User: The target is a DUF3349 domain-containing protein from Pseudomonadaceae.

Target sequence: MTTPAELHESLLDTFNMLNKAYPDGINERDYFPILALLYEFFSDRNLANLISNITKKDPDLVLNDIYASVSTKKPSDTEIQSIKTHLNKYDFSSICTDD

Starting antibody Fv, numbered sequentially along each chain: VH: QVQLVQSGAEVKKPGASVKVSCKASGYTFTNSEISWVRQAPGQGLEWMGVILHGGNTLYAQKLQGRVTMTTDTSTSTAYMELRSLRSDDTAVYYCARRISMGDVVWGQGTTVTVSS VL: DIQMTQSPSSLSASVGDRVTITCRASEDIYVSLSWYQQKPGKAPKLLIYAASKLQTGVPSRFSGSGSGTDFTLTISSLQPEDFATYYCQQRLSGDTFGQGTKLEIK

Predicted structure:
């Protein structure tokens, strides 16, 4: 398990949650639903850096994917809820909250 | 309500520096993205740069080398310093905090006048 | 830097009119575009993000479209409070604004 040196403490909880939930990396099916779930909890650039650290994708490309996840590549509500249910097994609702 | 309150108006001479502050109230300063945007009299909006959570910055190429953006998490305050001022730096300077992709809060603006 | 060109630079319209403002990027920005409204003496207000996503609380008469290099803001039935200056902003690499479009009452 690797903790990136550039992430601030408040982002590390989300980074660790995603690595626990996806120990082999985020698969192609779940990528956009994850972005569509998470965009409300982070600024777009902070989320792009976080996801870039997990996926090794260029952060500028991730940034556009985040925008696409709420527009041209928006997943169904069912797909997003499935991801939320999965991530709740790894403390999503405690980590990504409006408190 | 979330508010960003900026420091007061400044009058500077060419060659001087200015440091504008932007204090958040009603929020802790975690997971922040703070942009700075200026607007010269009668002109459009000009993006100056952004400071991200953790201190990473990206500056407009035109201002690279003259601008520094910082944050102080203990006071929930962001700072923008512009050095080697010229008369065409006269503008209103805004800070803006992006809470999420679709949720942006703006400061009230700080007028900086550069005149000899 | 990515350059953003708006047109027109100004236009006059009447309440109830349909208004269209365009924005062109110097390179492909995919859907990484926002629209802002600004009234004199006020900070800008976000209207649309991700090219077409309406910000919460913004009236449904505002809409955005486009991808790649060509983008459009439409106001379907102009209201008195819509007279303002409108800016597009690319969000892909930096946050470059267009030069603005001033919408005036006829």

Every structure and binding effect discussed here is a computed prediction, not a measurement.

What happens with heavy-chain N31S and light-chain Y49K together?

Reply: Predicted affinity falls sharply. Heavy-chain N31, in CDR-H1, packs against target F42 and hydrogen bonds to N46, while light-chain Y49, in the framework, grazes target Y39 and V70. The variant has no reliable modelled pose, so its contacts are unknown and neither mutation can be singled out.

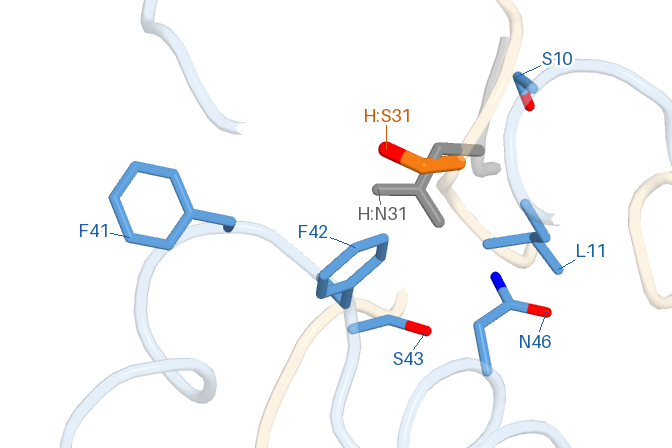
Heavy-chain N31S overlaid on the earlier pose near target F42 and N46, with the old side chain gray, the new one orange and target residues blue. Each close-up shows one of several predicted models, with close polar atoms joined by dashes; the text counts only contacts that most of the models share.

User: What about heavy-chain V50D?

Reply: It lowers predicted affinity. This CDR-H2 valine only brushes target R45, and aspartate forms a salt bridge with it. However, heavy-chain E33 loses its contacts with target S43 and its hydrogen bond to the R45 backbone. R45 already pairs with heavy-chain E33 and light-chain D95, so another acid may disturb that arrangement.

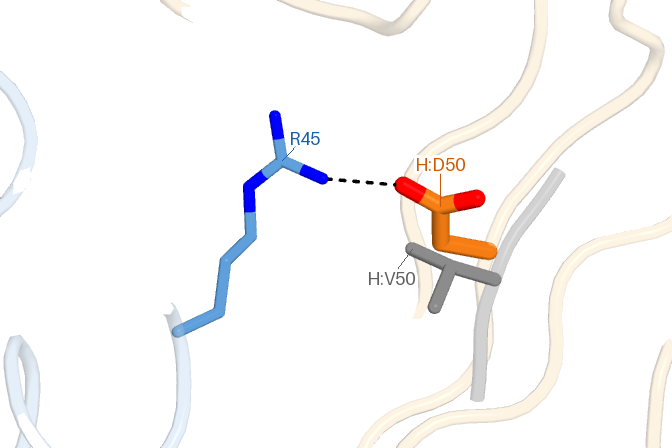
Heavy-chain V50D beside target R45.

User: And light-chain Y30H?

Reply: Predicted affinity falls. Tyrosine and histidine both pack against target N64 from CDR-L1. Elsewhere, heavy-chain H53 loses a hydrogen bond to target S10, but the contacts offer no clear explanation.

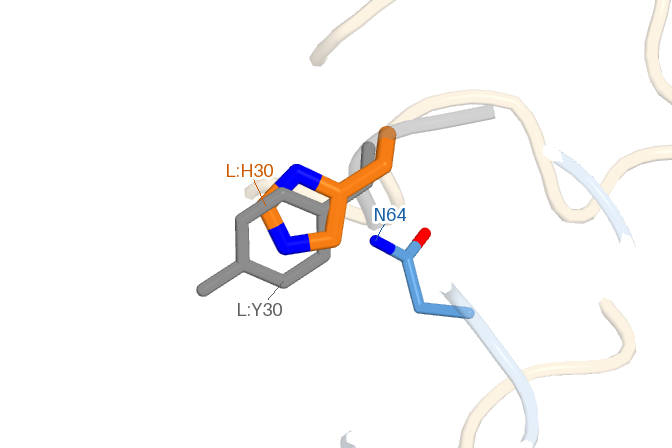
Light-chain Y30H beside target N64.

User: How do light-chain S32V and R91L fare together?

Reply: They bring a steep fall in predicted affinity. S32, in CDR-L1, hydrogen bonds to target N64 and packs against Y67. R91, in CDR-L3, forms a salt bridge with target D44 and both packs against and hydrogen bonds to Y67. No dependable pose emerges for the variant. Hydrophobic side chains cannot supply those polar bonds, a plausible cause, though the two effects cannot be separated.

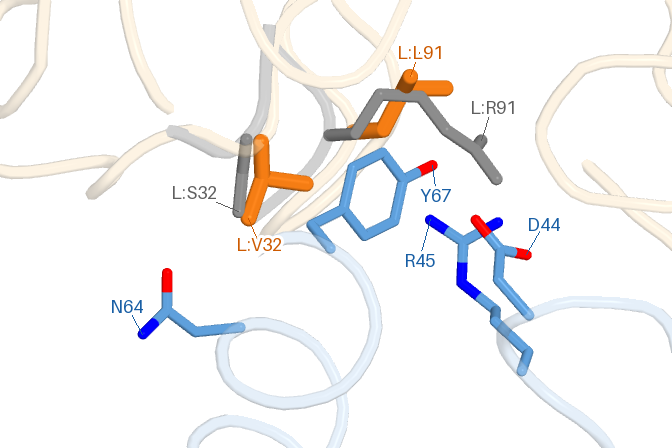
Light-chain S32V and R91L with target D44, R45, N64 and Y67.

User: What does light-chain K53V do?

Reply: Predicted affinity rises. The CDR-L2 lysine hardly reaches target V70, whereas valine packs against V70 and S71. A compact nonpolar group probably suits this helix end better than a flexible, charged one. The bond from heavy-chain H53 to target S10 disappears here too, so it seems dispensable. This variant becomes the best design so far.

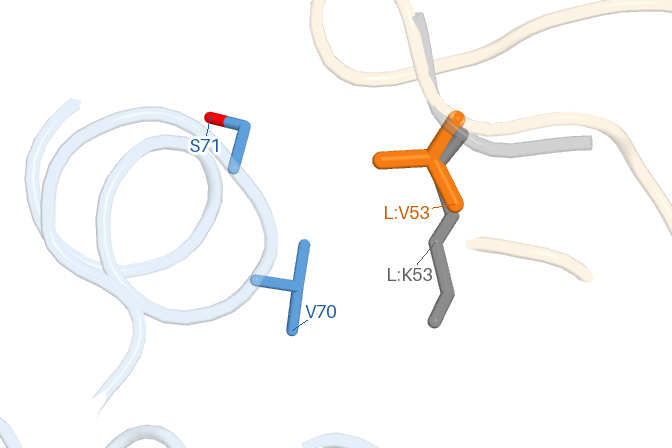
Light-chain K53V beside target V70 and S71.

User: What about heavy-chain R98Q?

Reply: This raises predicted affinity. In the best design so far, the CDR-H3 arginine packs against target S43 and forms a salt bridge with D44. Glutamine packs against both and hydrogen bonds to the side chain and backbone of D44. Since light-chain R91 already offers D44 a positive charge, a shorter, neutral partner may fit better. Other contacts shift too: light-chain Y30 gains a hydrogen bond to target T72, while heavy-chain H53 loses one to H8. R98Q is carried forward.

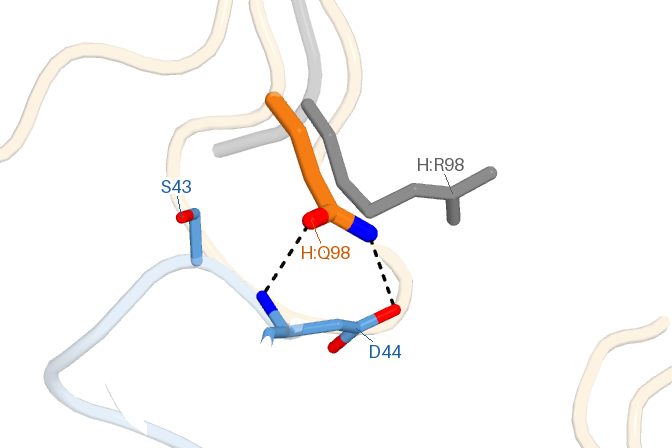
Heavy-chain R98Q beside target S43 and D44.

User: And heavy-chain I99P?

Reply: Predicted affinity stays about level. I99, in CDR-H3, makes a backbone-to-backbone hydrogen bond with target S43. Proline, which has no backbone NH, keeps only a faint contact, and heavy-chain Q98 loses some of its hold on S43 and D44. New bonds from heavy-chain S100 and M101 to the backbone of target E40 and Y39 may compensate. I99 stays.

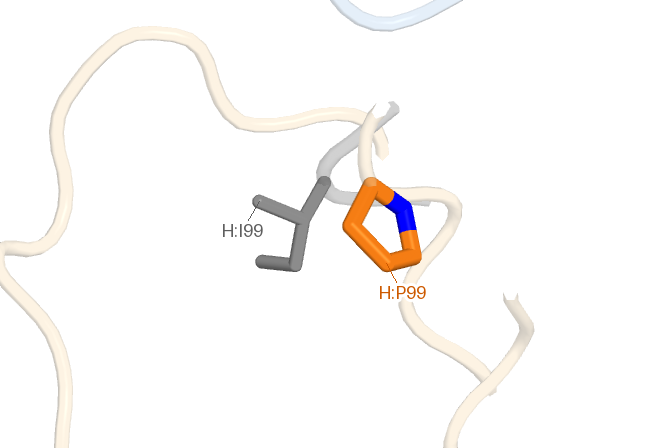
Heavy-chain I99P, with no target residue close enough to be drawn.

User: What happens with light-chain V31L and R91S?

Reply: Predicted affinity falls a long way. In CDR-L1, leucine keeps valine's packing against target Y67 and adds packing against A68 and a backbone hydrogen bond to N64. Serine at 91, however, gives up the salt bridge to D44 and the hydrogen bond to Y67, and heavy-chain E33 and Q98 lose contacts with R45 and D44. Losing the arginine looks the likelier cause, but it is not isolated.

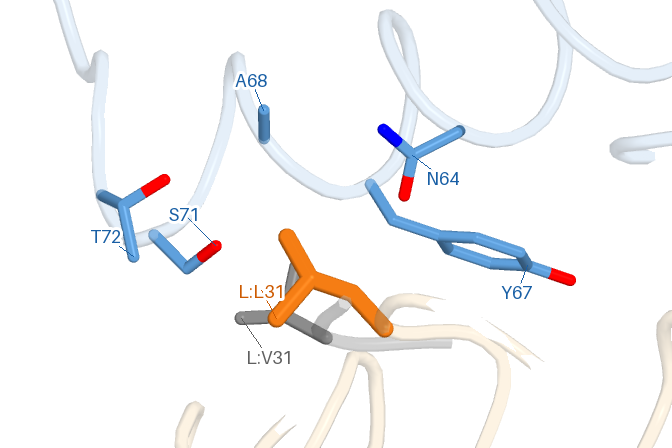
Light-chain V31L near target N64, Y67 and A68.

User: How does heavy-chain H53N fare?

Reply: It leaves predicted affinity essentially unchanged. The CDR-H2 histidine packs against target H8, while asparagine only skims H8, S10 and N46, and heavy-chain N31 loses a backbone bond to N46. The ring's packing apparently contributes little. The best design so far keeps H53.

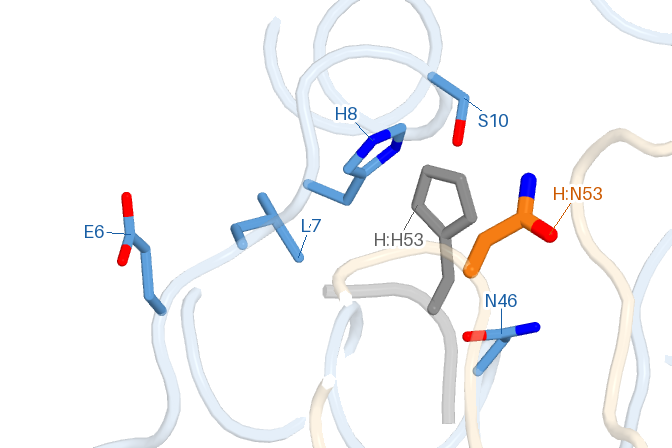
Heavy-chain H53N near target H8, S10 and N46.

User: What about light-chain A50Q with V53T?

Reply: The fall in predicted affinity is large. In CDR-L2, A50 rests against target Y67, and V53 against V70 and S71. The variant cannot be placed on the target with confidence. Glutamine may crowd Y67, and threonine makes the contact with V70 more polar, but either or both could be responsible.

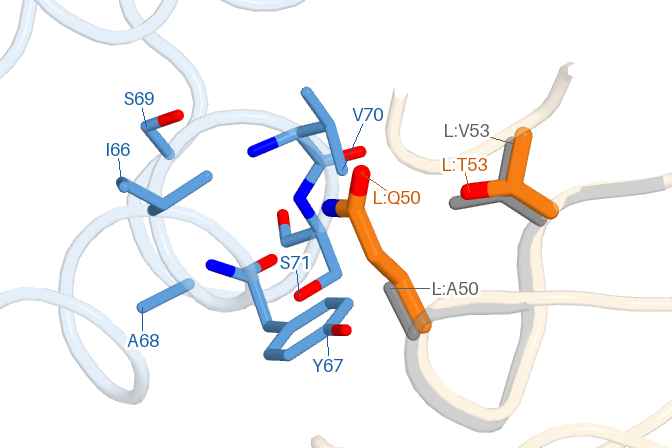
Light-chain A50Q and V53T overlaid on the earlier pose near target Y67, V70 and S71.

User: And heavy-chain H53N combined with M101K?

Reply: Predicted affinity rises. M101, in CDR-H3, packs against target Y39, D44, I66, Y67 and V70. Lysine trades most of that for a salt bridge with E40, packing against Y39 and E40, and a backbone hydrogen bond with Y39. Its long chain can lie along the aromatic residue while its charge meets the acid. Heavy-chain N53 now packs against target H8 and N46 and bonds to N46 through its backbone, and heavy-chain T30 and S100 gain hydrogen bonds to S10 and E40.

Because H53N alone makes little difference on the same design, M101K probably drives the gain, though the two may cooperate. Both enter the best design so far.

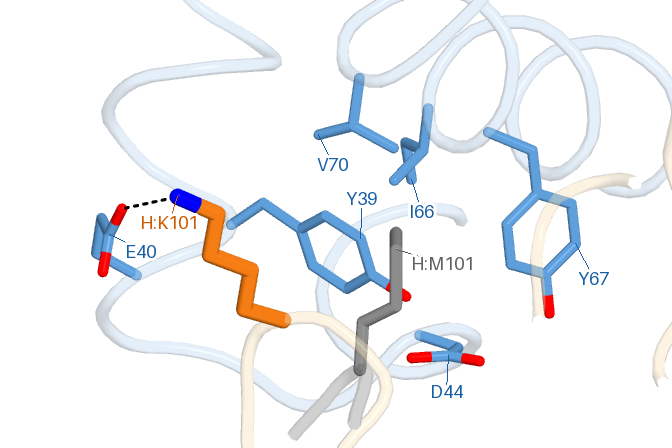
Heavy-chain M101K with target Y39, E40, D44, I66, Y67 and V70.

User: What do light-chain R91S and G94Y do together?

Reply: They lower predicted affinity. Serine still packs against target Y67 but loses arginine's bonds to D44, R45 and Y67. G94, also in CDR-L3, hydrogen bonds to target R45 through its backbone, whereas tyrosine makes no lasting contact. Glycine may allow a loop shape that tyrosine disfavors. Both positions lose polar bonds, so either could account for the result.

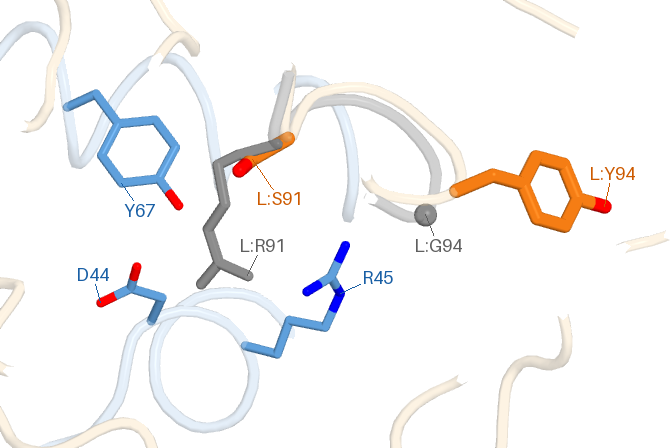
Light-chain R91S and G94Y with target D44, R45 and Y67.

User: What about light-chain Y49F?

Reply: Predicted affinity hardly moves. The framework tyrosine lightly touches target Y39 and V70, and phenylalanine packs against Y39 and Y67. The hydroxyl seems unnecessary, but the closer packing brings no evident benefit. Y49 is retained.

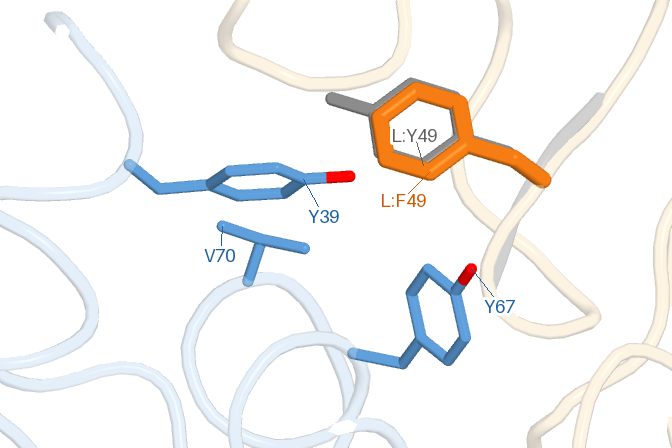
Light-chain Y49F near target Y39, Y67 and V70.

User: And heavy-chain L58W?

Reply: There is no appreciable change in predicted affinity. This CDR-H2 leucine has no stable contact with the target, and even tryptophan only grazes D60. The position is probably too peripheral for bulk to help, and L58 stays.

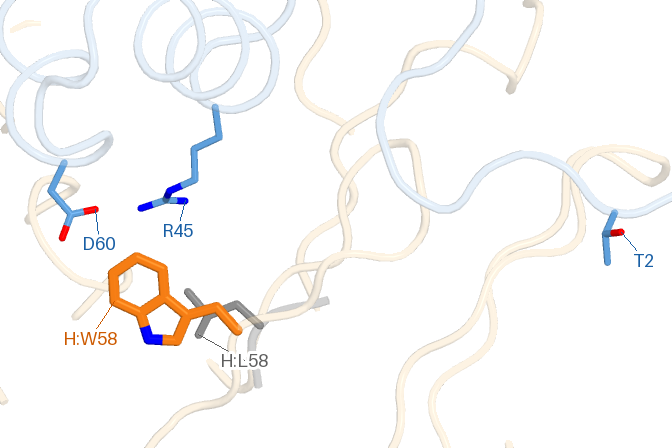
Heavy-chain L58W with target T2, R45 and D60.

User: How do heavy-chain T28K and N56K fare?

Reply: Predicted affinity holds about steady. T28, in CDR-H1, and N56, in CDR-H2, make only glancing contact with target D99 and E6, respectively. K28 packs against D99, as does heavy-chain Y27, and K56 forms a salt bridge with E6. Both acids lie in loops near the ends of the target chain, where mobility and water may weaken charge pairing. Neither mutation is kept.

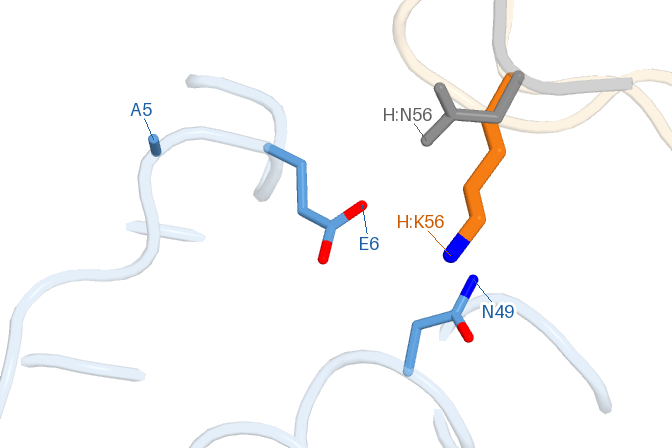
Heavy-chain N56K near target A5, E6 and N49.

User: Which design is best overall, and what does this target want from a binder?

Reply: The best carries light-chain K53V and heavy-chain H53N, R98Q and M101K. Its predicted affinity is far above that of the start, and its interface is modelled with confidence.

Final sequence: VH: QVQLVQSGAEVKKPGASVKVSCKASGYTFTNSEISWVRQAPGQGLEWMGVILNGGNTLYAQKLQGRVTMTTDTSTSTAYMELRSLRSDDTAVYYCARQISKGDVVWGQGTTVTVSS VL: DIQMTQSPSSLSASVGDRVTITCRASEDIYVSLSWYQQKPGKAPKLLIYAASVLQTGVPSRFSGSGSGTDFTLTISSLQPEDFATYYCQQRLSGDTFGQGTKLEIK

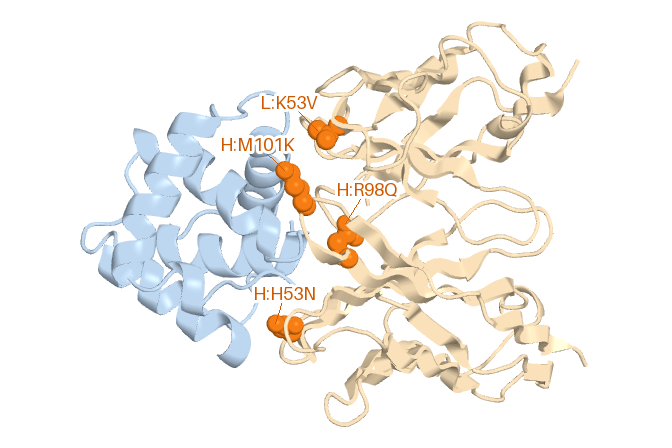
The whole final complex, with the target pale blue, the binder pale orange and side chains that differ from the start shown as orange spheres.

The predictions favor polar partners along target Y39 to N46: lysine at heavy-chain 101 for E40, glutamine at heavy-chain 98 and arginine at light-chain 91 for D44, and the existing acids, heavy-chain E33 and light-chain D95, for R45. Along the target helix from N64 to V70, they favor tyrosine at light-chain 30, compact valine at light-chain 53, and keeping the small S32 and A50 against Y67.

They argue against another acid at heavy-chain 50 and histidine at light-chain 30. Replacing light-chain R91 also looks risky: every variant that does so lowers predicted affinity, though each carries a second mutation. The same caution applies to heavy-chain N31 and light-chain S32, A50 and G94, which change only in pairs. Extra bulk or charge at the rim, toward target D60, E6 and D99, brings no predicted gain.